# Nanobody variants against a CBS domain-containing protein

The target was a CBS domain-containing protein from Actinomycetota.

Target sequence: MFVQDIMVSDLVTIGPSASIADAAAVMLQKGTTSLFVTHSDKLLGIITDSDILYSVVAQGFAPTEHQIWEFMDFNPPIANPGMDILALISLMDRYRLTKLPVIEEGKLIGTVTLADIAAKLDLM

Starting nanobody, numbered sequentially rather than by an antibody scheme: QVQLVESGGGLVQAGGSLRLSCAASGFISGINTMHWYRQAPGKEREWVAAIAVPNGFTHYADSVKGRFTISRDNAKNTVYLQMNSLKPEDTAVYYCNVRVRIRPGISLFYWGQGTQVTVSS

Predicted starting complex, target first:
């Protein structure tokens, strides 16, 4: 079983120049704890609720006065369509992430989540 | 555990150019972004430019767009700020800053001691 068998094309993204407050609002609206930060369909990085909590709020920065690129991870882990599911699970565990971007030839083409893996395994 | 040494500051006439350098040493493999900040006398420290590691994404403050260029060498442990068309308002102490991501949501910030840039009219 490979990433391409379980990935979805429904992307929750945000631009790097949006505010941290906007990132939190999108996370709330979409029920997610991480956002893919994109520019021109290229993945620039990832921002998480932990980034907002520990690097912004805990440090006393005002979320309305700061932009996502200031705090995002520019080197997030990525998946590719041909990646084996066991390798994917190991990557998620190492980075403490339950959602990864799927990249093919430099383009963000999908999302893969731990919930999607569990749903597929339950059908088996 | 990251040590930063800035250099290249000095006195220059308006319209001139300077190139600042920031050499990073120590635990450099975790560096996520490298930044330049500046602080003029009596003013708060302001952000100037950033370059991401490894994808090379750059971003600039509006006041310096088109005049300043941030870059990083192939060794990945030195960042440069090329400052062209300098104005007296660019007079400040320029600080190098790096952000080291040690795990999701946790970053450490390191500052250099700064280098003085003075632009005379």
């Amino acid at each position: 079983m490979f990433v391409q068998d379980i990935m979805v094309s429904d992307l929750v993204t945000i631009g790097p120049s949006a505010s941290i407050a906007d990132a939190a609002a999108v996370m709330l609206q979409k029920g997610t704890t991480s956002l893919f930060v994109t520019h021109s369909d290229k993945l620039l990085g990832i921002i998480t609720d932990s980034d907002i909590l520990y690097s912004v709020v805990a440090q006393g920065f005002a979320p309305t006065e700061h932009q996502i690129w200031e705090f995002m991870d520019f080197n997030p882990p990525i998946a590719n369509p041909g990646m084996d599911i066991l390798a994917l699970i190991s990557l998620m565990d190492r980075y403490r992430l339950t959602k990864l971007p799927v990249i093919e030839e430099g383009k963000l083409i999908g999302t893969v989540t731990l919930a999607d893996i569990a749903a597929k395994l339950d059908l088996m | 555990q990251v040590q930063l040494v800035e250099s290249g500051g000095g006195l220059v006439q308006a319209g001139g150019s300077l190139r600042l350098s920031c050499a990073a040493s120590g635990f450099i493999s975790g560096i996520n972004t490298m930044h330049w900040y500046r602080q003029a006398p009596g003013k708060e420290r302001e952000w100037v430019a950033a370059i991401a590691v490894p994808n090379g994404f750059t971003h600039y403050a509006d006041s310096v767009k088109g005049r300043f260029t941030i870059s990083r060498d192939n060794a990945k442990n030195t960042v440069y700020l090329q400052m062209n068309s300098l104005k007296p308002e660019d007079t400040a102490v320029y600080y190098c800053n790096v952000r080291v991501r040690i795990r999701p949501g946790i970053s450490l910030f390191y500052w250099g001691q700064g280098t003085q840039v003075t632009v005379s009219s």

All structures were computer models, and the effects on binding were predicted from them, not measured.

## 1. A50Y

A50Y was predicted to weaken binding to the target. In the starting design, which served as the first baseline, Ala50 in CDR2 rested against the target's helical Trp69. With tyrosine, the complex could not be modelled reliably, suggesting too little room for a ring there. Alanine was kept.

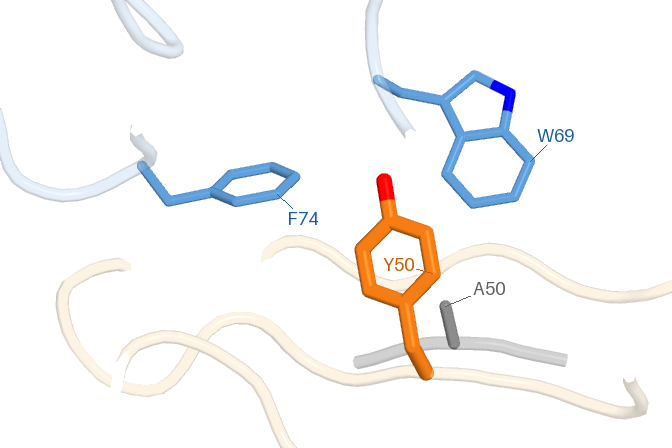
A50Y near target Trp69 and Phe74, with the old side chain gray, the new one orange and target residues blue. These views use one predicted model apiece and draw its polar contacts as dashes; a bond that most other predictions lack is treated as absent in the text.

## 2. A52L and R99Q

A52L and R99Q were evaluated together, and this binder was predicted to bind more weakly than the baseline. Ala52 in CDR2 had touched target Phe74, while Arg99 in CDR3 had hydrogen-bonded to the backbone of target Glu70. No dependable binding geometry emerged. Leucine may have crowded the ring, or the shorter glutamine may have lacked reach. Neither was kept.

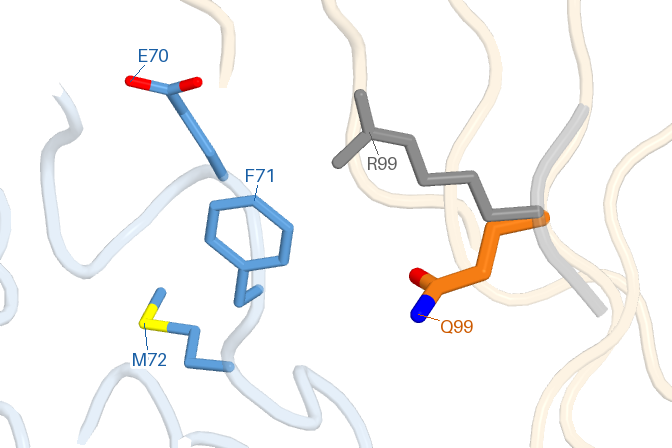
R99Q near target Glu70, Phe71 and Met72, with the variant overlaid on the earlier design's pose.

## 3. S107R

Given S107R, the variant was expected to surpass the baseline in binding by a wide margin. Ser107 in CDR3 had only grazed target Ser55. Arginine lay against target Phe71 and hydrogen-bonded to the Glu70 backbone, a bond that the binder's Arg99 gave up. The gain plausibly came from a side chain long enough to cover an aromatic ring while offering hydrogen-bond donors at its tip. This became the baseline.

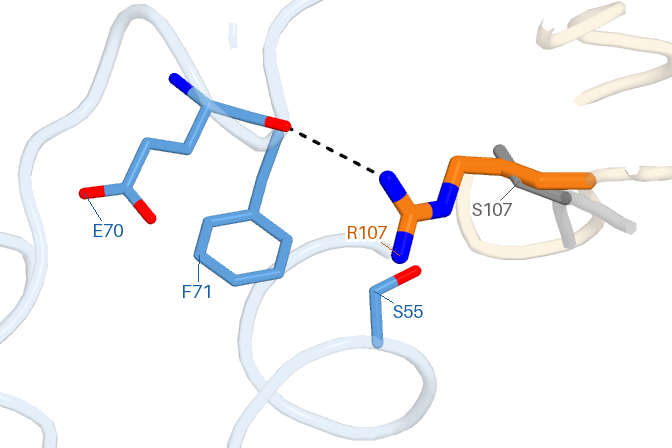
S107R beside target Ser55, Glu70 and Phe71.

## 4. N32G and R107K

N32G with R107K greatly weakened predicted binding. Asn32 in CDR1 had hydrogen-bonded to the backbone of target Met72 and Phe74 and leaned on Phe74, while Arg107 had engaged Glu70 and Phe71. The variant's placement was uncertain. Glycine removed a side chain entirely, and lysine preserved the charge without arginine's flat guanidinium group. Either could have been responsible, and both were dropped.

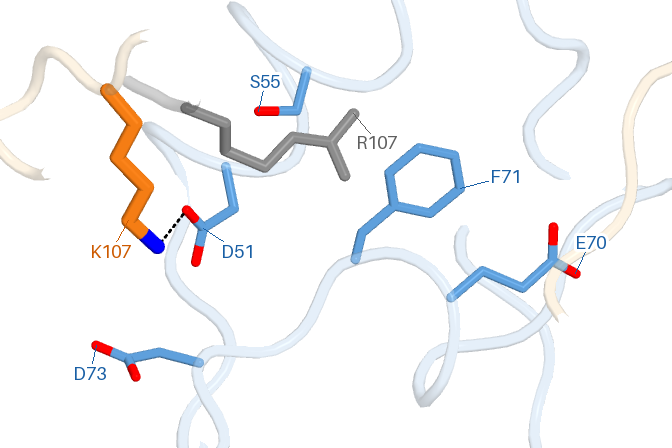
R107K among target Asp51, Ser55, Glu70, Phe71 and Asp73.

## 5. N55L

N55L was evaluated next, and its computed binding was far weaker than the baseline's. Asn55 in CDR2 had hydrogen-bonded to the backbone of Leu44, on a target strand. Leucine is similar in size but has no polar group, and it yielded no trustworthy model of the complex. The amide therefore seemed important, and asparagine stayed.

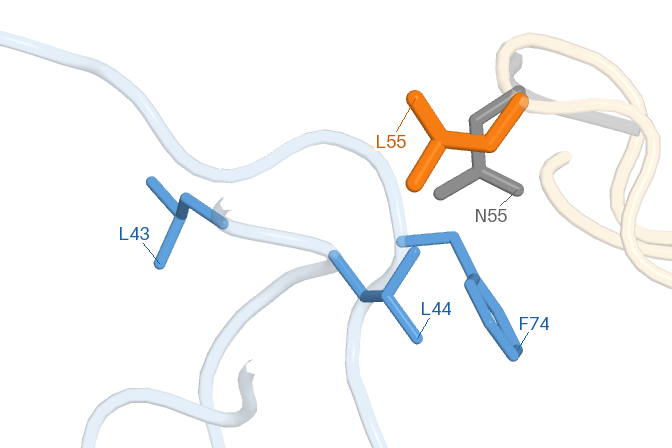
N55L near target Leu43, Leu44 and Phe74, with the variant overlaid on the earlier design's pose.

## 6. A52L

Given A52L alone, the variant was expected to fall far short of the baseline in binding. Alanine's methyl group had sat against target Phe74, and, as in variant 2, the leucine version found no convincing orientation. This time the mutation was isolated, pointing to a space too tight for a branched side chain. Ala52 remained.

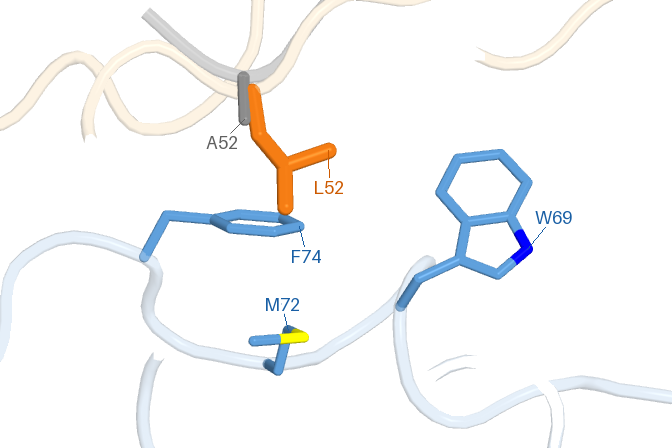
A52L near target Trp69, Met72 and Phe74, with the variant overlaid on the earlier design's pose.

## 7. P54I and R107S

P54I with R107S was predicted to weaken binding sharply. Pro54 in CDR2 had contacted target Phe74 and Asn75, whereas isoleucine reached only Asn75. The binder's Asn32 also stopped packing against Phe74. Back as serine, position 107 lost Glu70 and Phe71 and merely brushed Ser55, although Arg99 recovered its bond to Glu70. Undoing S107R probably accounted for much of the decline, leaving isoleucine's share unclear. The pair was discarded.

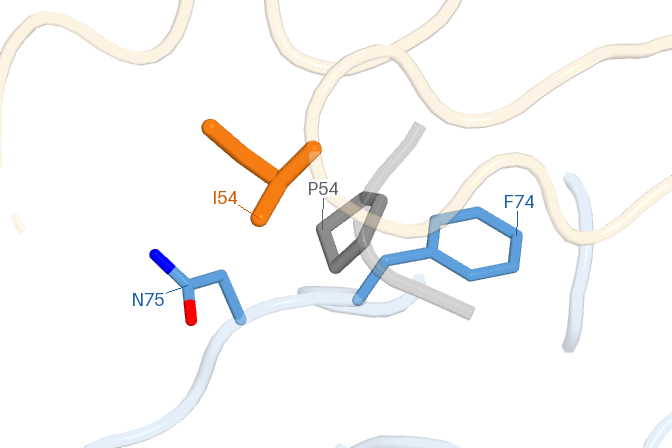
P54I beside target Phe74 and Asn75.

## 8. N32S and G105T

The evaluation of N32S with G105T predicted much weaker binding than the baseline. Asn32 had held the target's Met72–Phe74 loop, and the backbone of Gly105 in CDR3 had hydrogen-bonded to target Asp51. The new contacts could not be modelled with confidence. Serine may have been too short to bridge the loop, or β-branched threonine may have distorted CDR3. The baseline stood.

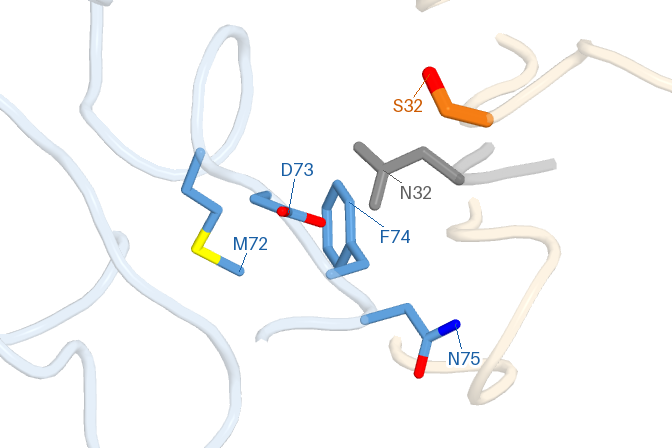
N32S beside target Met72, Asp73, Phe74 and Asn75.

## 9. T33I

With T33I, the variant was expected to fall short of the baseline in binding. Thr33 in CDR1 had packed against target Phe74. Isoleucine kept that contact and added Trp69, so the contacts did not explain the decline. Extra bulk or the missing hydroxyl might have mattered. Threonine was retained.

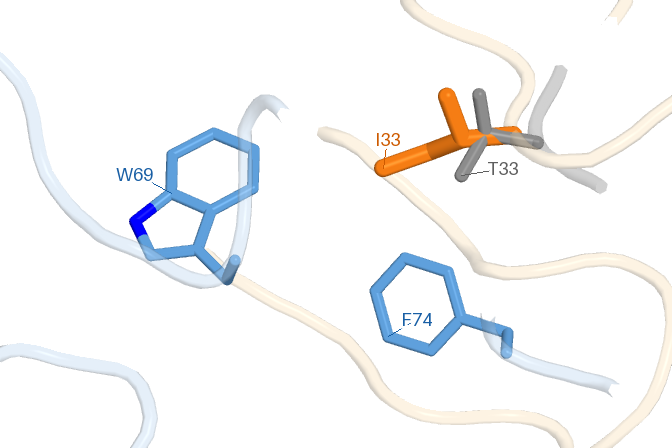
T33I beside target Trp69 and Phe74.

## 10. T33G and R101I

T33G with R101I weakened predicted binding severely. Thr33 had supported target Phe74, and Arg101 in CDR3 had formed salt bridges with target Asp51 and Asp73. No reliable arrangement was found for the variant. Placing a hydrocarbon beside two carboxylates was a plausible cause, but glycine also removed the packing at position 33. Neither mutation went forward.

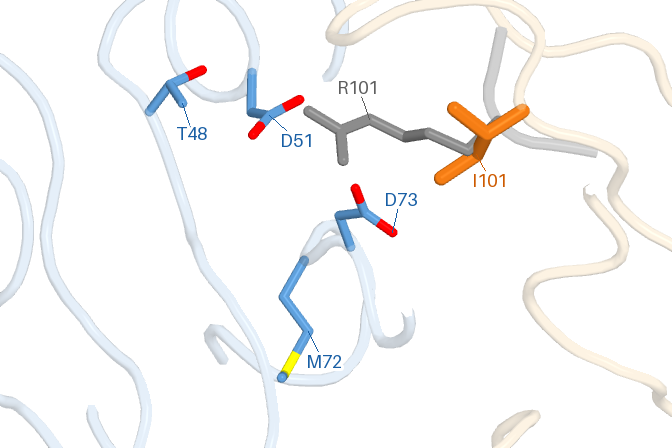
R101I near target Thr48, Asp51, Met72 and Asp73, with the variant overlaid on the earlier design's pose.

## 11. T33V and H59L

T33V and H59L were evaluated as a pair, giving a binder predicted to bind far more weakly than the baseline. Thr33 had lain against target Phe74, and His59 in CDR2 against Trp69. The variant's position on the target was unresolved. Both mutations replaced polar groups with hydrocarbon, hinting that at least one site benefited from polarity despite its aromatic neighbor. Both were set aside.

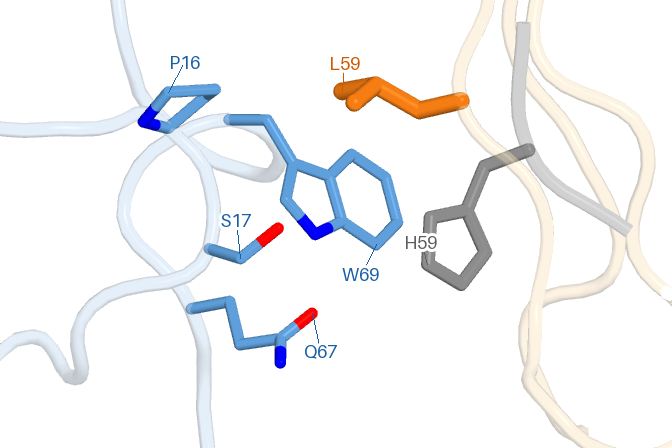
H59L near target Pro16, Ser17, Gln67 and Trp69.

## 12. G105W and F109M

Given G105W and F109M, both in CDR3, the variant was expected to surpass the baseline in binding. Position 105 traded its backbone bond to target Asp51 for packing against the helical Tyr54. Position 109 made no persistent target contact as either residue.

Nearby, the binder's Pro104 settled against target Ser50 and Asp51, and Arg103 gained a hydrogen bond to the backbone of target Arg94. Pro54 lost its contact with Asn75, and Arg107 its bond to Glu70. The new aromatic pairing was an appealing explanation, though methionine could have helped by reshaping the loop. Both mutations entered the baseline.

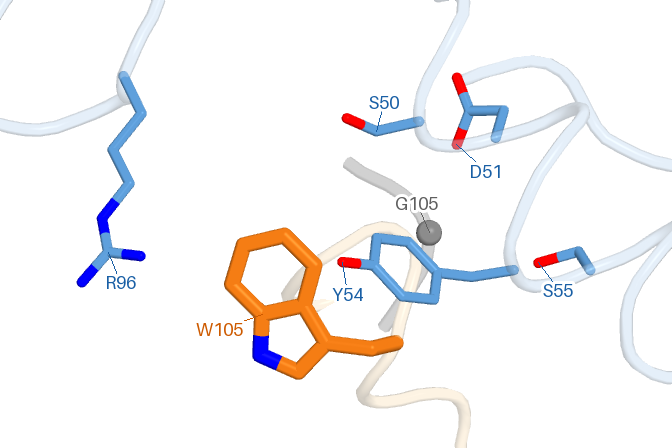
G105W among target Ser50, Asp51, Tyr54, Ser55 and Arg96.

## 13. I28T and H59Q

I28T with H59Q was predicted to strengthen binding. Position 28 in CDR1 had no lasting target contact before or after, and Gln59 lay against target Trp69 as histidine had. Elsewhere, the backbone of the binder's Ile31 gained a hydrogen bond to target Asn75, and Asn55 added packing against Leu44. The benefit may thus have been indirect, and could not be assigned to either mutation. This variant became the baseline.

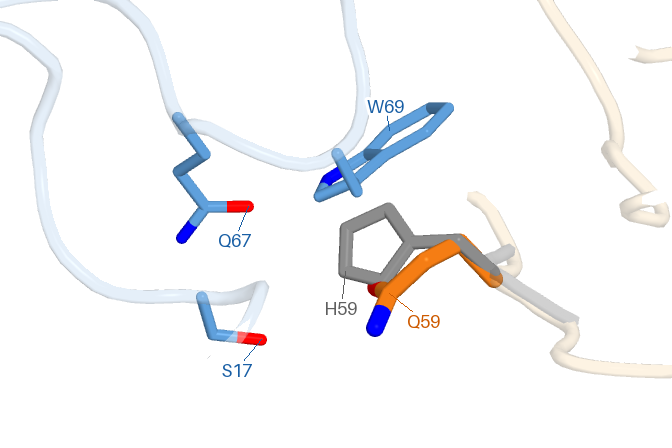
H59Q near target Ser17, Gln67 and Trp69.

## 14. H35V

H35V was evaluated, and this binder was predicted to bind about as strongly as the baseline. Histidine and valine at this CDR1 position both only skimmed target Trp69. The binder's Arg99 and Arg101 gained bonds to the backbone of target Glu70 and Phe71, respectively, and Pro54 regained Asn75. Meanwhile, the Ile31–Asn75 bond disappeared, as did the packing of Asn55 on Leu44 and of the binder's Phe57 on Trp69. These shifts apparently cancelled out, and His35 stayed.

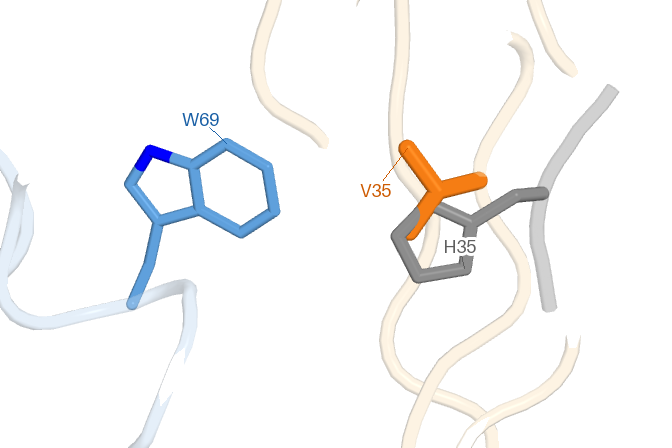
H35V near target Trp69.

## 15. G30E and R107Y

Given G30E and R107Y, the variant was expected to bind far less well than the baseline. Gly30 in CDR1 had scarcely reached target Asn75, whereas glutamate hydrogen-bonded to it. By this stage Arg107 had a salt bridge with target Asp51, packing against Ser55 and Phe71, and hydrogen bonds to Ser55 and the Phe71 backbone. Tyrosine kept the Phe71 contacts and added a bond to the Met72 backbone, but lost Asp51 and Ser55.

The Ile31–Asn75 and Arg103–Arg94 bonds and the Asn55–Leu44 packing also vanished, while Pro54–Asn75 packing and an Arg101–Phe71 bond appeared. Losing the charge pair was a likely cost, though glutamate's effect was not isolated. Neither mutation was kept.

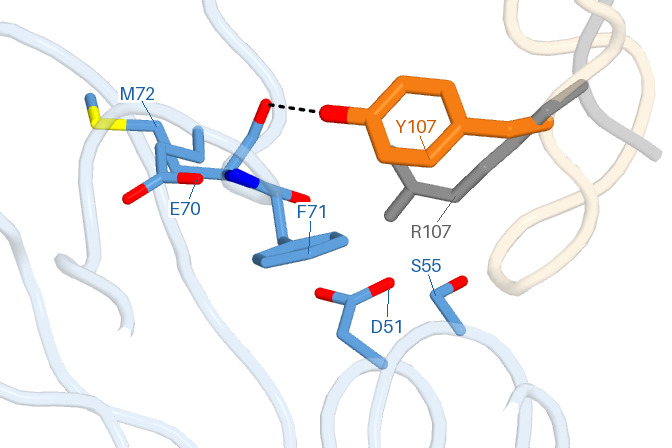
R107Y among target Asp51, Ser55, Glu70, Phe71 and Met72.

## The best design and what the target favored

Variant 13 was the best overall, carrying I28T, H59Q, G105W, S107R and F109M. Its interface was modelled with confidence, and its predicted binding was far stronger than the starting design's.

Final sequence: QVQLVESGGGLVQAGGSLRLSCAASGFTSGINTMHWYRQAPGKEREWVAAIAVPNGFTQYADSVKGRFTISRDNAKNTVYLQMNSLKPEDTAVYYCNVRVRIRPWIRLMYWGQGTQVTVSS

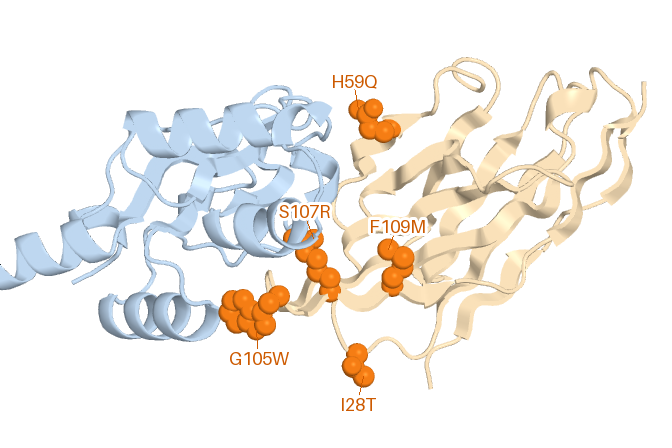
The whole final complex, with the target pale blue, the binder pale orange and side chains that differ from the start as orange spheres.

The predictions favored arginine at binder position 107, spanning target Asp51, Ser55 and Phe71, alongside Arg101 paired with Asp51 and Asp73. They also favored a CDR3 with Trp105 against target Tyr54 and Pro104 against the same helix, though tryptophan was never tested alone.

Around target Trp69 and Phe74, the models preferred compact residues at Ala50, Ala52 and Thr33, with the binder's Trp47, Pro54, Phe57 and Gln59 completing the packing. Amides suited the target's exposed backbone: Asn32 at Met72 and Phe74, and Asn55 at Leu44.

The clearest changes to avoid were added bulk at positions 33, 50 and 52 and a hydrophobic replacement for Asn55. Replacing Asn32, Arg101 or Arg107 was also disfavored, although that evidence came from paired mutations.